Designing a nanobody against sirohydrochlorin cobaltochelatase

The starting design is a 118-residue nanobody modelled against sirohydrochlorin cobaltochelatase, a bacterial enzyme. Nothing here was measured: every structure and every effect on binding comes from computer prediction.

The target sequence is: MKDAMLVMVHGSPRPIANTDMFAVVDVVRERGVYPIVEVGFMECNEPSIPQAIDRCVEQGAQRVIAVPYFLHTGMHVTDDLPNLLDQAQAQYPEVQFLMGDYLGHDPLLADVILERAKQVEA

The starting nanobody is: EVQLVESGGGLVQPGGSLRLSCTASGMIRSINSMGWYRQAPGNQRELAATIKSDGSTNYADSVKGRFTISRDKNTVYLQMNSLKPEDTAVYYCHLFASTERYRLASYWGQGTQVTVSS

The predicted pose of the binder on its target:
């Protein structure tokens, strides 16, 4: 079974705002866990989430594992992203779609916050 | 271990009606949507109808006005009226749900045959 990881991102009218997210995704690609890694945007930027799913399928994905690149829950995480995946399921009936949790909270995020605070103390 | 149990398929004459049902069981936290896909021999599986948790529905153009999807808790129904030979297919129940294992995942039934023939 060929897996694709789809990173789902809000997007920004200022494309430079996405630079740090792409850097994180590049690290994910370098780790080599998934043969296919795509980024899809909800708004403002290309590829859109539907276009990124098309790219995953064109590369032979049989299962798409979607992860919301969001720190907070909201209508996007609870409604919009699931609806886009449900639409993708209708377009690609033979592909399995899964969605992971949004980033929300994790000890690793707490470590990053504390590190950034420490950097300005001295 | 989510399970989908389908029923209601069979043989019917053109113009007839059938009602499909599918019950989802297992460790389901919440249902995002349920629906029906169909696959005729030699064709790709295609959407027939879906119903979301908010009650909104989506139908393939080929079945609009003839098919009605509805849901009661973990059971989804497809009322199929004015059936045509072109509706002959295996109908698969689909569930898109949050479970203990996954935030959201697709699950499929084994399929039920619908045959519309004289």
């Amino acid at each position: 079974m060929k897996d694709a990881m789809l990173v789902m991102v809000h997007g920004s009218p200022r494309p430079i705002a996405n630079t740090d997210m792409f850097a994180v995704v590049d690290v994910v690609r370098e780790r080599g866990v998934y043969p296919i890694v795509e980024v899809g945007f909800m708004e403002c930027n290309e590829p859109s989430i539907p276009q990124a799913i098309d790219r995953c399928v064109e590369q032979g994905a049989q299962r798409v594992i979607a992860v919301p690149y969001f720190l907070h829950t909201g209508m996007h995480v609870t409604d919009d992203l699931p609806n886009l995946l449900d639409q993708a399921q209708a377009q690609y009936p033979e592909v399995q779609f899964l969605m992971g949790d949004y980033l929300g909270h994790d000890p690793l995020l707490a470590d990053v916050i504390l590190e950034r605070a420490k950097q300005v103390e001295a | 271990e989510v399970q989908l149990v389908e029923s209601g398929g069979g043989l019917v004459q053109p113009g007839g009606s059938l009602r499909l049902s599918c019950t989802a069981s297992g460790m389901i936290r919440s249902i995002n949507s349920m629906g029906w896909y169909r696959q005729a021999p030699g064709n790709q599986r295609e959407l027939a109808a879906t119903i979301k948790s908010d009650g909104s529905t989506n139908y393939a153009d080929s079945v609009k006005g003839r098919f009605t999807i509805s849901r009661d808790k973990n059971t989804v129904y497809l009322q199929m009226n004015s059936l045509k030979p072109e509706d002959t297919a295996v109908y698969y129940c689909h569930l898109f749900a949050s479970t203990e294992r996954y935030r959201l995942a697709s699950y499929w039934g084994q399929g039920t045959q619908v045959t519309v023939s004289s």

Residues are numbered sequentially along each chain, without an antibody numbering scheme, and all mutations are in the nanobody.

The nanobody sits across a target helix and the strand beside it. Its framework residues Tyr37, Arg45, Leu47, His94 and Trp108 cover the end of the helix, around the target's Gln89, Ala90 and Pro93. Ser33 in CDR1 and Phe96 in CDR3 meet the middle of the helix, while CDR3 residues 102 to 106 run along the target's strand. Each variant is compared with the working design, the best one so far.

1. Ser106Leu is predicted to bind far worse than the start. In CDR3, serine hydrogen-bonds to the target's Gln89 and pairs its backbone with the target's Phe97. With leucine, the model finds no reliable binding position, perhaps because the larger side chain is hard to fit where the backbones meet.

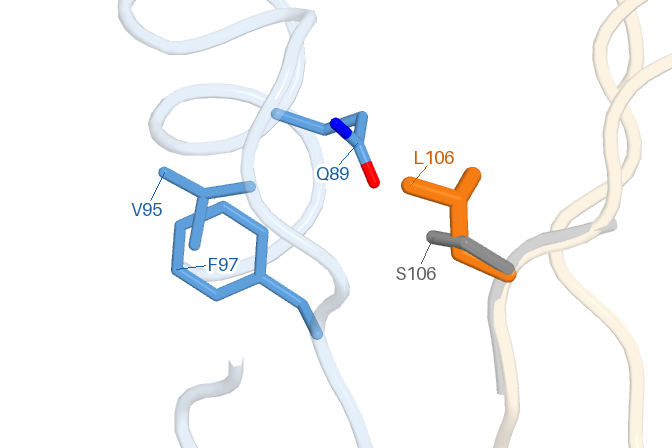
Ser106Leu overlaid on the earlier pose near the target's Gln89 and Phe97, with the old side chain gray, the new one orange and target residues blue. Here and below, any dashes link polar atoms that lie close in one sampled model; the discussion ignores those that don't recur across predictions.

2. With Phe96Leu + Leu104Pro, predicted binding is greatly reduced and the pose becomes uncertain. The nanobody's Phe96 rests against the target's Leu85 and Asp86, while its Leu104 touches the target's Pro82 and Met99 and forms a backbone hydrogen bond with the latter. Proline lacks the backbone NH used in strand pairing, and leucine offers less surface than phenylalanine. Either change could be responsible.

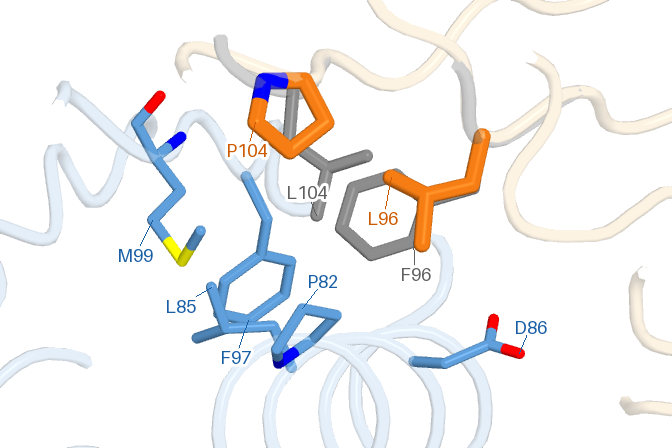
Phe96Leu + Leu104Pro overlaid on the earlier pose, beside the target's Pro82, Leu85, Asp86 and Met99.

3. Ser106Thr scores far below the starting design, with no dependable pose. Threonine keeps a hydroxyl that could in principle reach the target's Gln89 and adds only a methyl group. The contacts do not explain so large an effect.

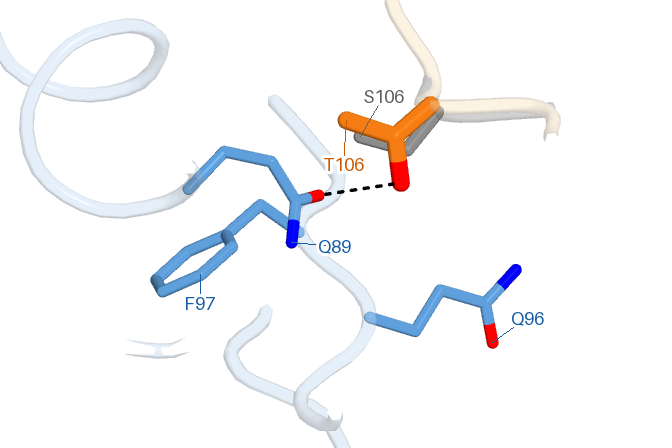
Ser106Thr beside the target's Gln89, Gln96 and Phe97.

4. Ser33Arg is computed to be strongly unfavorable. This CDR1 serine hydrogen-bonds to the target's Asp86, so arginine might seem a natural charge partner, yet the model cannot place the variant with confidence. A gap that serine already bridges may be too short for arginine.

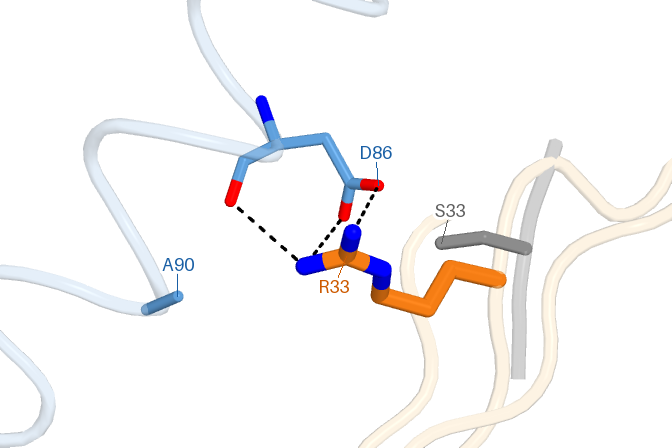
Ser33Arg near the target's Asp86 and Ala90.

5. For Arg29Phe + Asn32His, both in CDR1, predicted binding falls sharply. The nanobody's Arg29 has no lasting contact with the target, and its Asn32 only grazes the target's Pro82 and Asp86. The variant has no settled pose, and this pair alone cannot show which mutation is the cause.

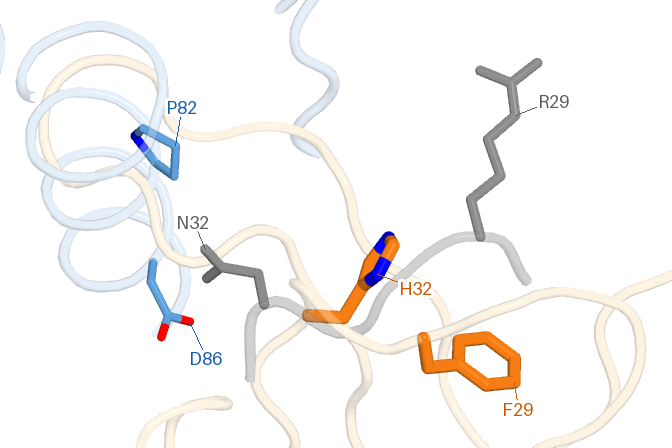
Arg29Phe + Asn32His overlaid on the earlier pose, with the target's Pro82 and Asp86.

6. Ser106Arg is predicted to bind much worse. Arginine can donate hydrogen bonds, as serine does to the target's Gln89, but no convincing complex emerges. Its length and charge may be awkward so close to the target's strand.

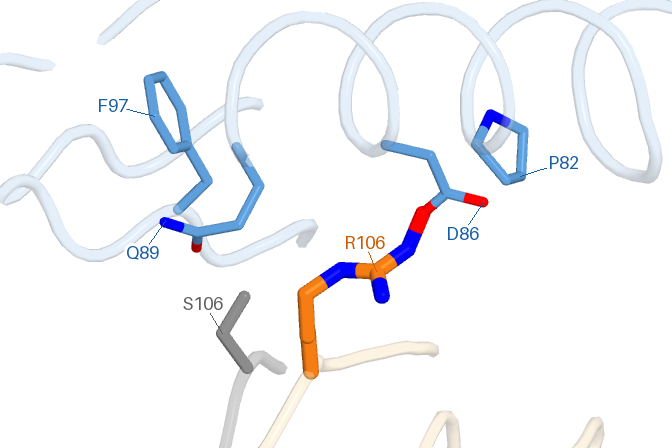
Ser106Arg with the target's Pro82, Asp86, Gln89 and Phe97.

7. Ser106Met scores well below the start and also leaves the pose unresolved. Methionine is flexible, uncharged and unbranched, so the feature it shares with leucine and arginine is size. Space beside the target's Gln89 and Phe97 is probably limited.

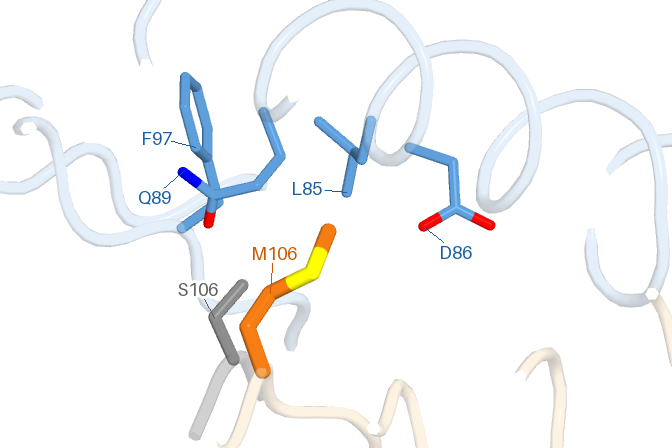
Ser106Met among the target's Leu85, Asp86, Gln89 and Phe97.

8. Leu104Asp greatly reduces predicted binding, and the nanobody no longer docks reliably. Leucine lies against the target's nonpolar Pro82 and Met99. Aspartate covers less of that surface and brings a charge that is probably costly to shield from water.

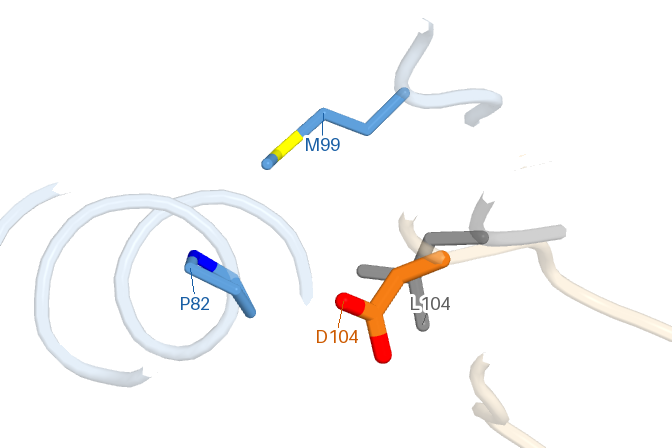
Leu104Asp next to the target's Pro82 and Met99.

9. Ser33Gln is computed to be highly unfavorable. Glutamine could in principle replace serine's hydrogen bond to the target's Asp86, but the model settles on no pose. With both a charged and a neutral long side chain faring badly, this position seems to need a short one.

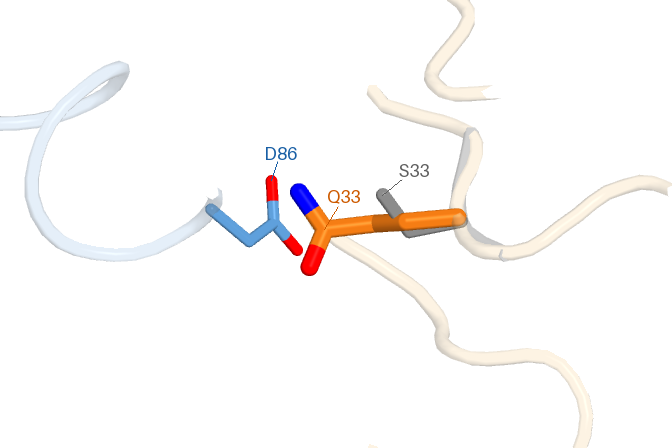
Ser33Gln overlaid on the earlier pose beside the target's Asp86.

10. With Asn32His alone, predicted binding is improved. Where asparagine only brushed the helix, histidine settles against the target's Pro82, Asn83 and Asp86 and hydrogen-bonds to Asn83. Its ring plausibly suits this partly polar surface by offering both a flat face and hydrogen-bonding nitrogens. Elsewhere, the nanobody's Phe96 reaches the target's Phe97, and its Arg103 gains a backbone hydrogen bond with the target's Met99. This becomes the working design, and it points to Arg29Phe as the liability in variant 5.

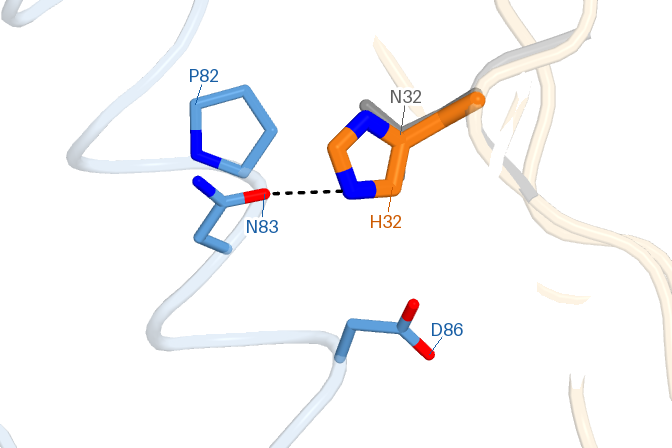
Asn32His with the target's Pro82, Asn83 and Asp86.

11. Tyr102Ala + Leu104Glu scores below the new working design. The nanobody's Tyr102 lay against the target's Leu98, whereas alanine just skims the target's Met99. Glutamate at 104 keeps leucine's contacts and backbone bond, but sets a charge against nonpolar neighbors. The nanobody's Phe96 also loses touch with the target's Phe97. The missing ring, the added charge or both could account for the drop.

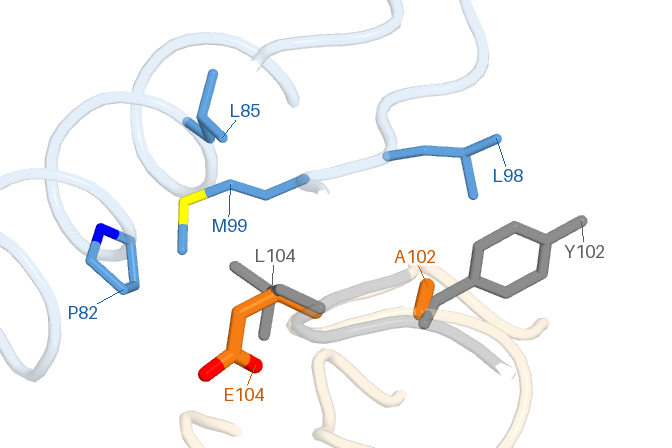
Tyr102Ala + Leu104Glu near the target's Pro82, Leu85, Leu98 and Met99.

12. Phe96Arg is predicted to bind far worse, with no trustworthy pose. In the working design, this CDR3 ring contacts the target's Leu85, Asp86 and Phe97. A possible salt bridge to Asp86 seems a poor exchange for aromatic packing against the two hydrophobic residues.

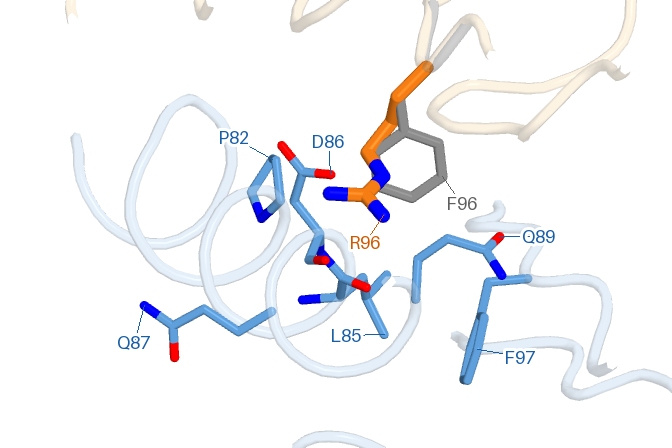
Phe96Arg overlaid on the earlier pose, with the target's Leu85, Asp86, Gln89 and Phe97.

13. Under Phe96Lys, predicted binding is severely reduced and the placement is again uncertain. Lysine's slim, charged chain is probably no better than arginine at covering the target's Leu85 and Phe97.

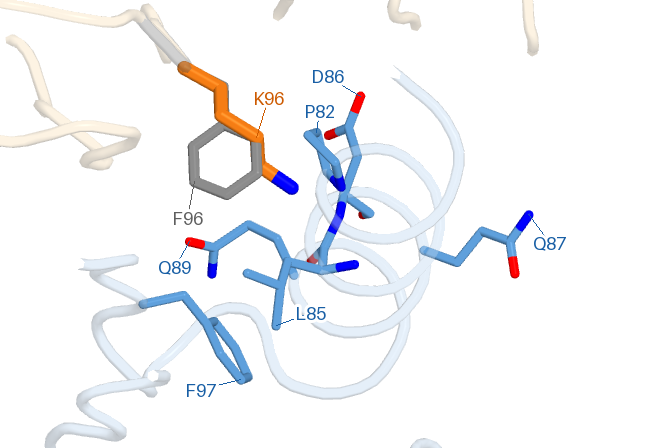
Phe96Lys overlaid on the earlier pose, with the target's Leu85, Asp86, Gln89 and Phe97.

14. Ser106Thr, now alongside His32, leaves predicted binding essentially unchanged. Threonine keeps the backbone bond with the target's Phe97 and touches the target's Gln89 without hydrogen-bonding to it. The nanobody's Phe96 and Arg103 lose the contacts they gained in variant 10. The contrast with variant 3 suggests that His32 steadies the interface enough to absorb a small change, and that serine's side-chain bond is dispensable in this setting. The working design keeps serine.

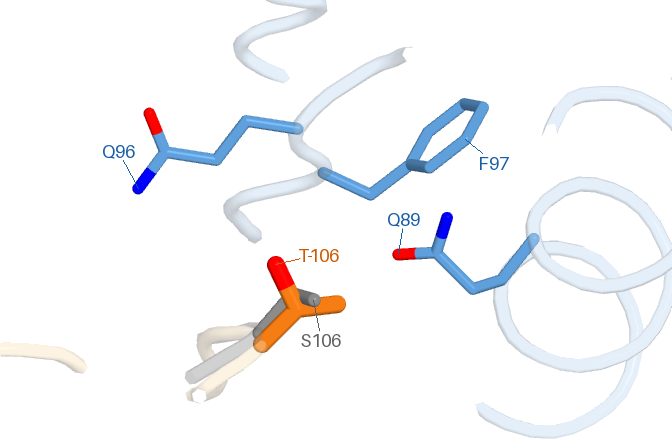
Ser106Thr in the His32 design, beside the target's Gln89, Gln96 and Phe97.

15. Leu104Phe is computed to be favorable. Phenylalanine retains the contacts with the target's Pro82 and Met99, including the backbone bond, and its broader ring probably covers this nonpolar patch more fully. The nanobody's Lys52 in CDR2 gains a hydrogen bond to the target's Asn83, and its Phe96 trades contact with the target's Phe97 for Pro82. Phe104 joins His32 in the working design.

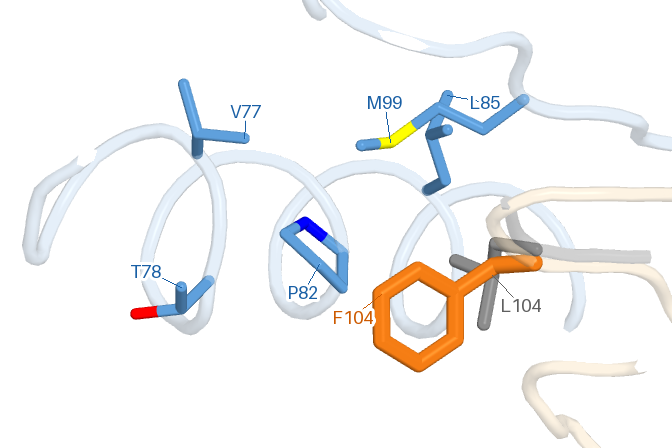
Leu104Phe among the target's Val77, Thr78, Pro82, Leu85 and Met99.

16. Ser56Thr + Arg103Lys scores above the working design. Position 56 in CDR2 makes no stable target contact with either side chain. Arg103 touched the target's Met99 and Gly100, with a backbone bond to Met99 and a salt bridge to the target's Asp101, while lysine simply rests against Asp101. The nanobody's Arg101 now supplies that salt bridge, its Arg45 gains a backbone hydrogen bond to the target's Glu94, and its Tyr102 leaves the target's Leu98. A rearranged CDR3 may explain the gain, though neither mutation is tested alone. Both are carried forward.

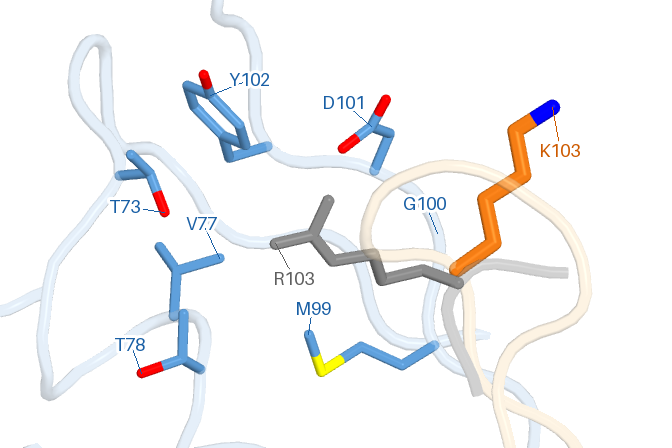
Arg103Lys near the target's Met99, Gly100 and Asp101.

17. Arg29Tyr is predicted to bind much worse. Neither side chain holds a contact with the target, yet the nanobody's Arg45 loses its bond to the target's Glu94, and its Arg101 no longer lies as snugly against the target's Asp101. Its Lys103 picks up a contact with the target's Gly100. The effect looks indirect, perhaps through loop shape or lost positive charge, but the contacts do not establish a cause.

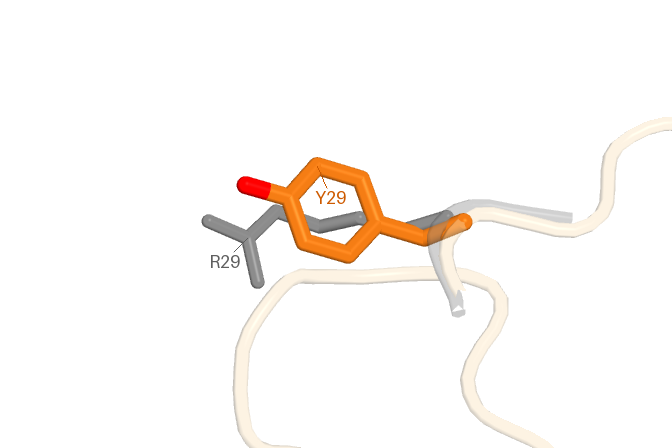
Arg29Tyr, with no target residue close enough to be drawn.

18. Arg29Tyr + Phe96Ala scores far below the working design and yields no clear pose. Alanine removes the ring that spanned the target's Pro82, Leu85 and Asp86, probably leaving a gap. Because Arg29Tyr is already very unfavorable by itself, the cost of Phe96Ala cannot be isolated.

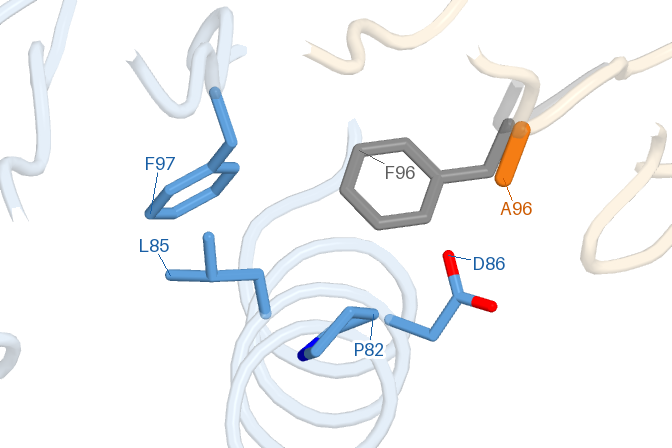
Phe96Ala beside the target's Pro82, Leu85, Asp86 and Phe97.

The best design overall is variant 16, carrying Asn32His + Ser56Thr + Arg103Lys + Leu104Phe. It is predicted to bind far better than the start, and its interface is modelled with confidence.

Its sequence is: EVQLVESGGGLVQPGGSLRLSCTASGMIRSIHSMGWYRQAPGNQRELAATIKSDGTTNYADSVKGRFTISRDKNTVYLQMNSLKPEDTAVYYCHLFASTERYKFASYWGQGTQVTVSS

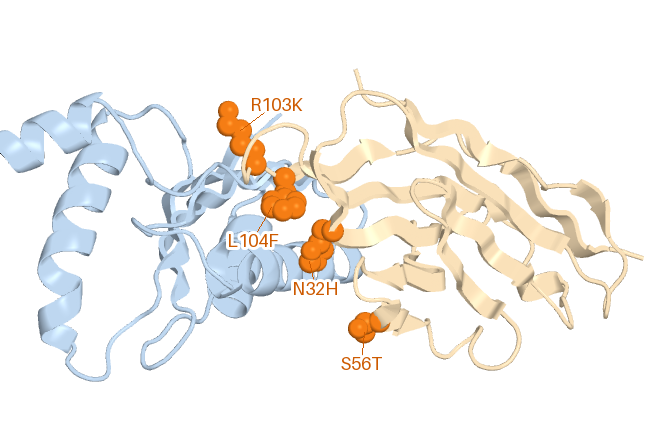
The whole final complex, with the target pale blue, the nanobody pale orange and the side chains that differ from the start shown as orange spheres.

On this target, the predictions favor aromatic cover for the nonpolar surface between helix and strand. The nanobody's Phe96 lies over the target's Pro82 and Leu85, and its Phe104 over Pro82 and Met99, with a backbone bond to the strand. Its Tyr102 ends up against the target's Thr73, Val77, Thr78 and Tyr102.

Around that core, the favored design uses polar partners: His32 and Lys52 for the target's Asn83, a short Ser33 for the target's Asp86, and Arg101 for the target's Asp101, with the nanobody's Lys103 alongside. Position 106 does best with a small residue facing the target's Gln89, either serine or, with His32 present, threonine. The framework's Tyr37, Arg45, Leu47 and Trp108 cover the end of the helix, though none is varied here.

The predictions argue against long side chains at nanobody positions 33 and 106, positive charge at 96 and negative charge at 104. They also favor keeping Arg29: although it makes no lasting contact with the target, every variant with an aromatic residue in its place is predicted to bind far worse.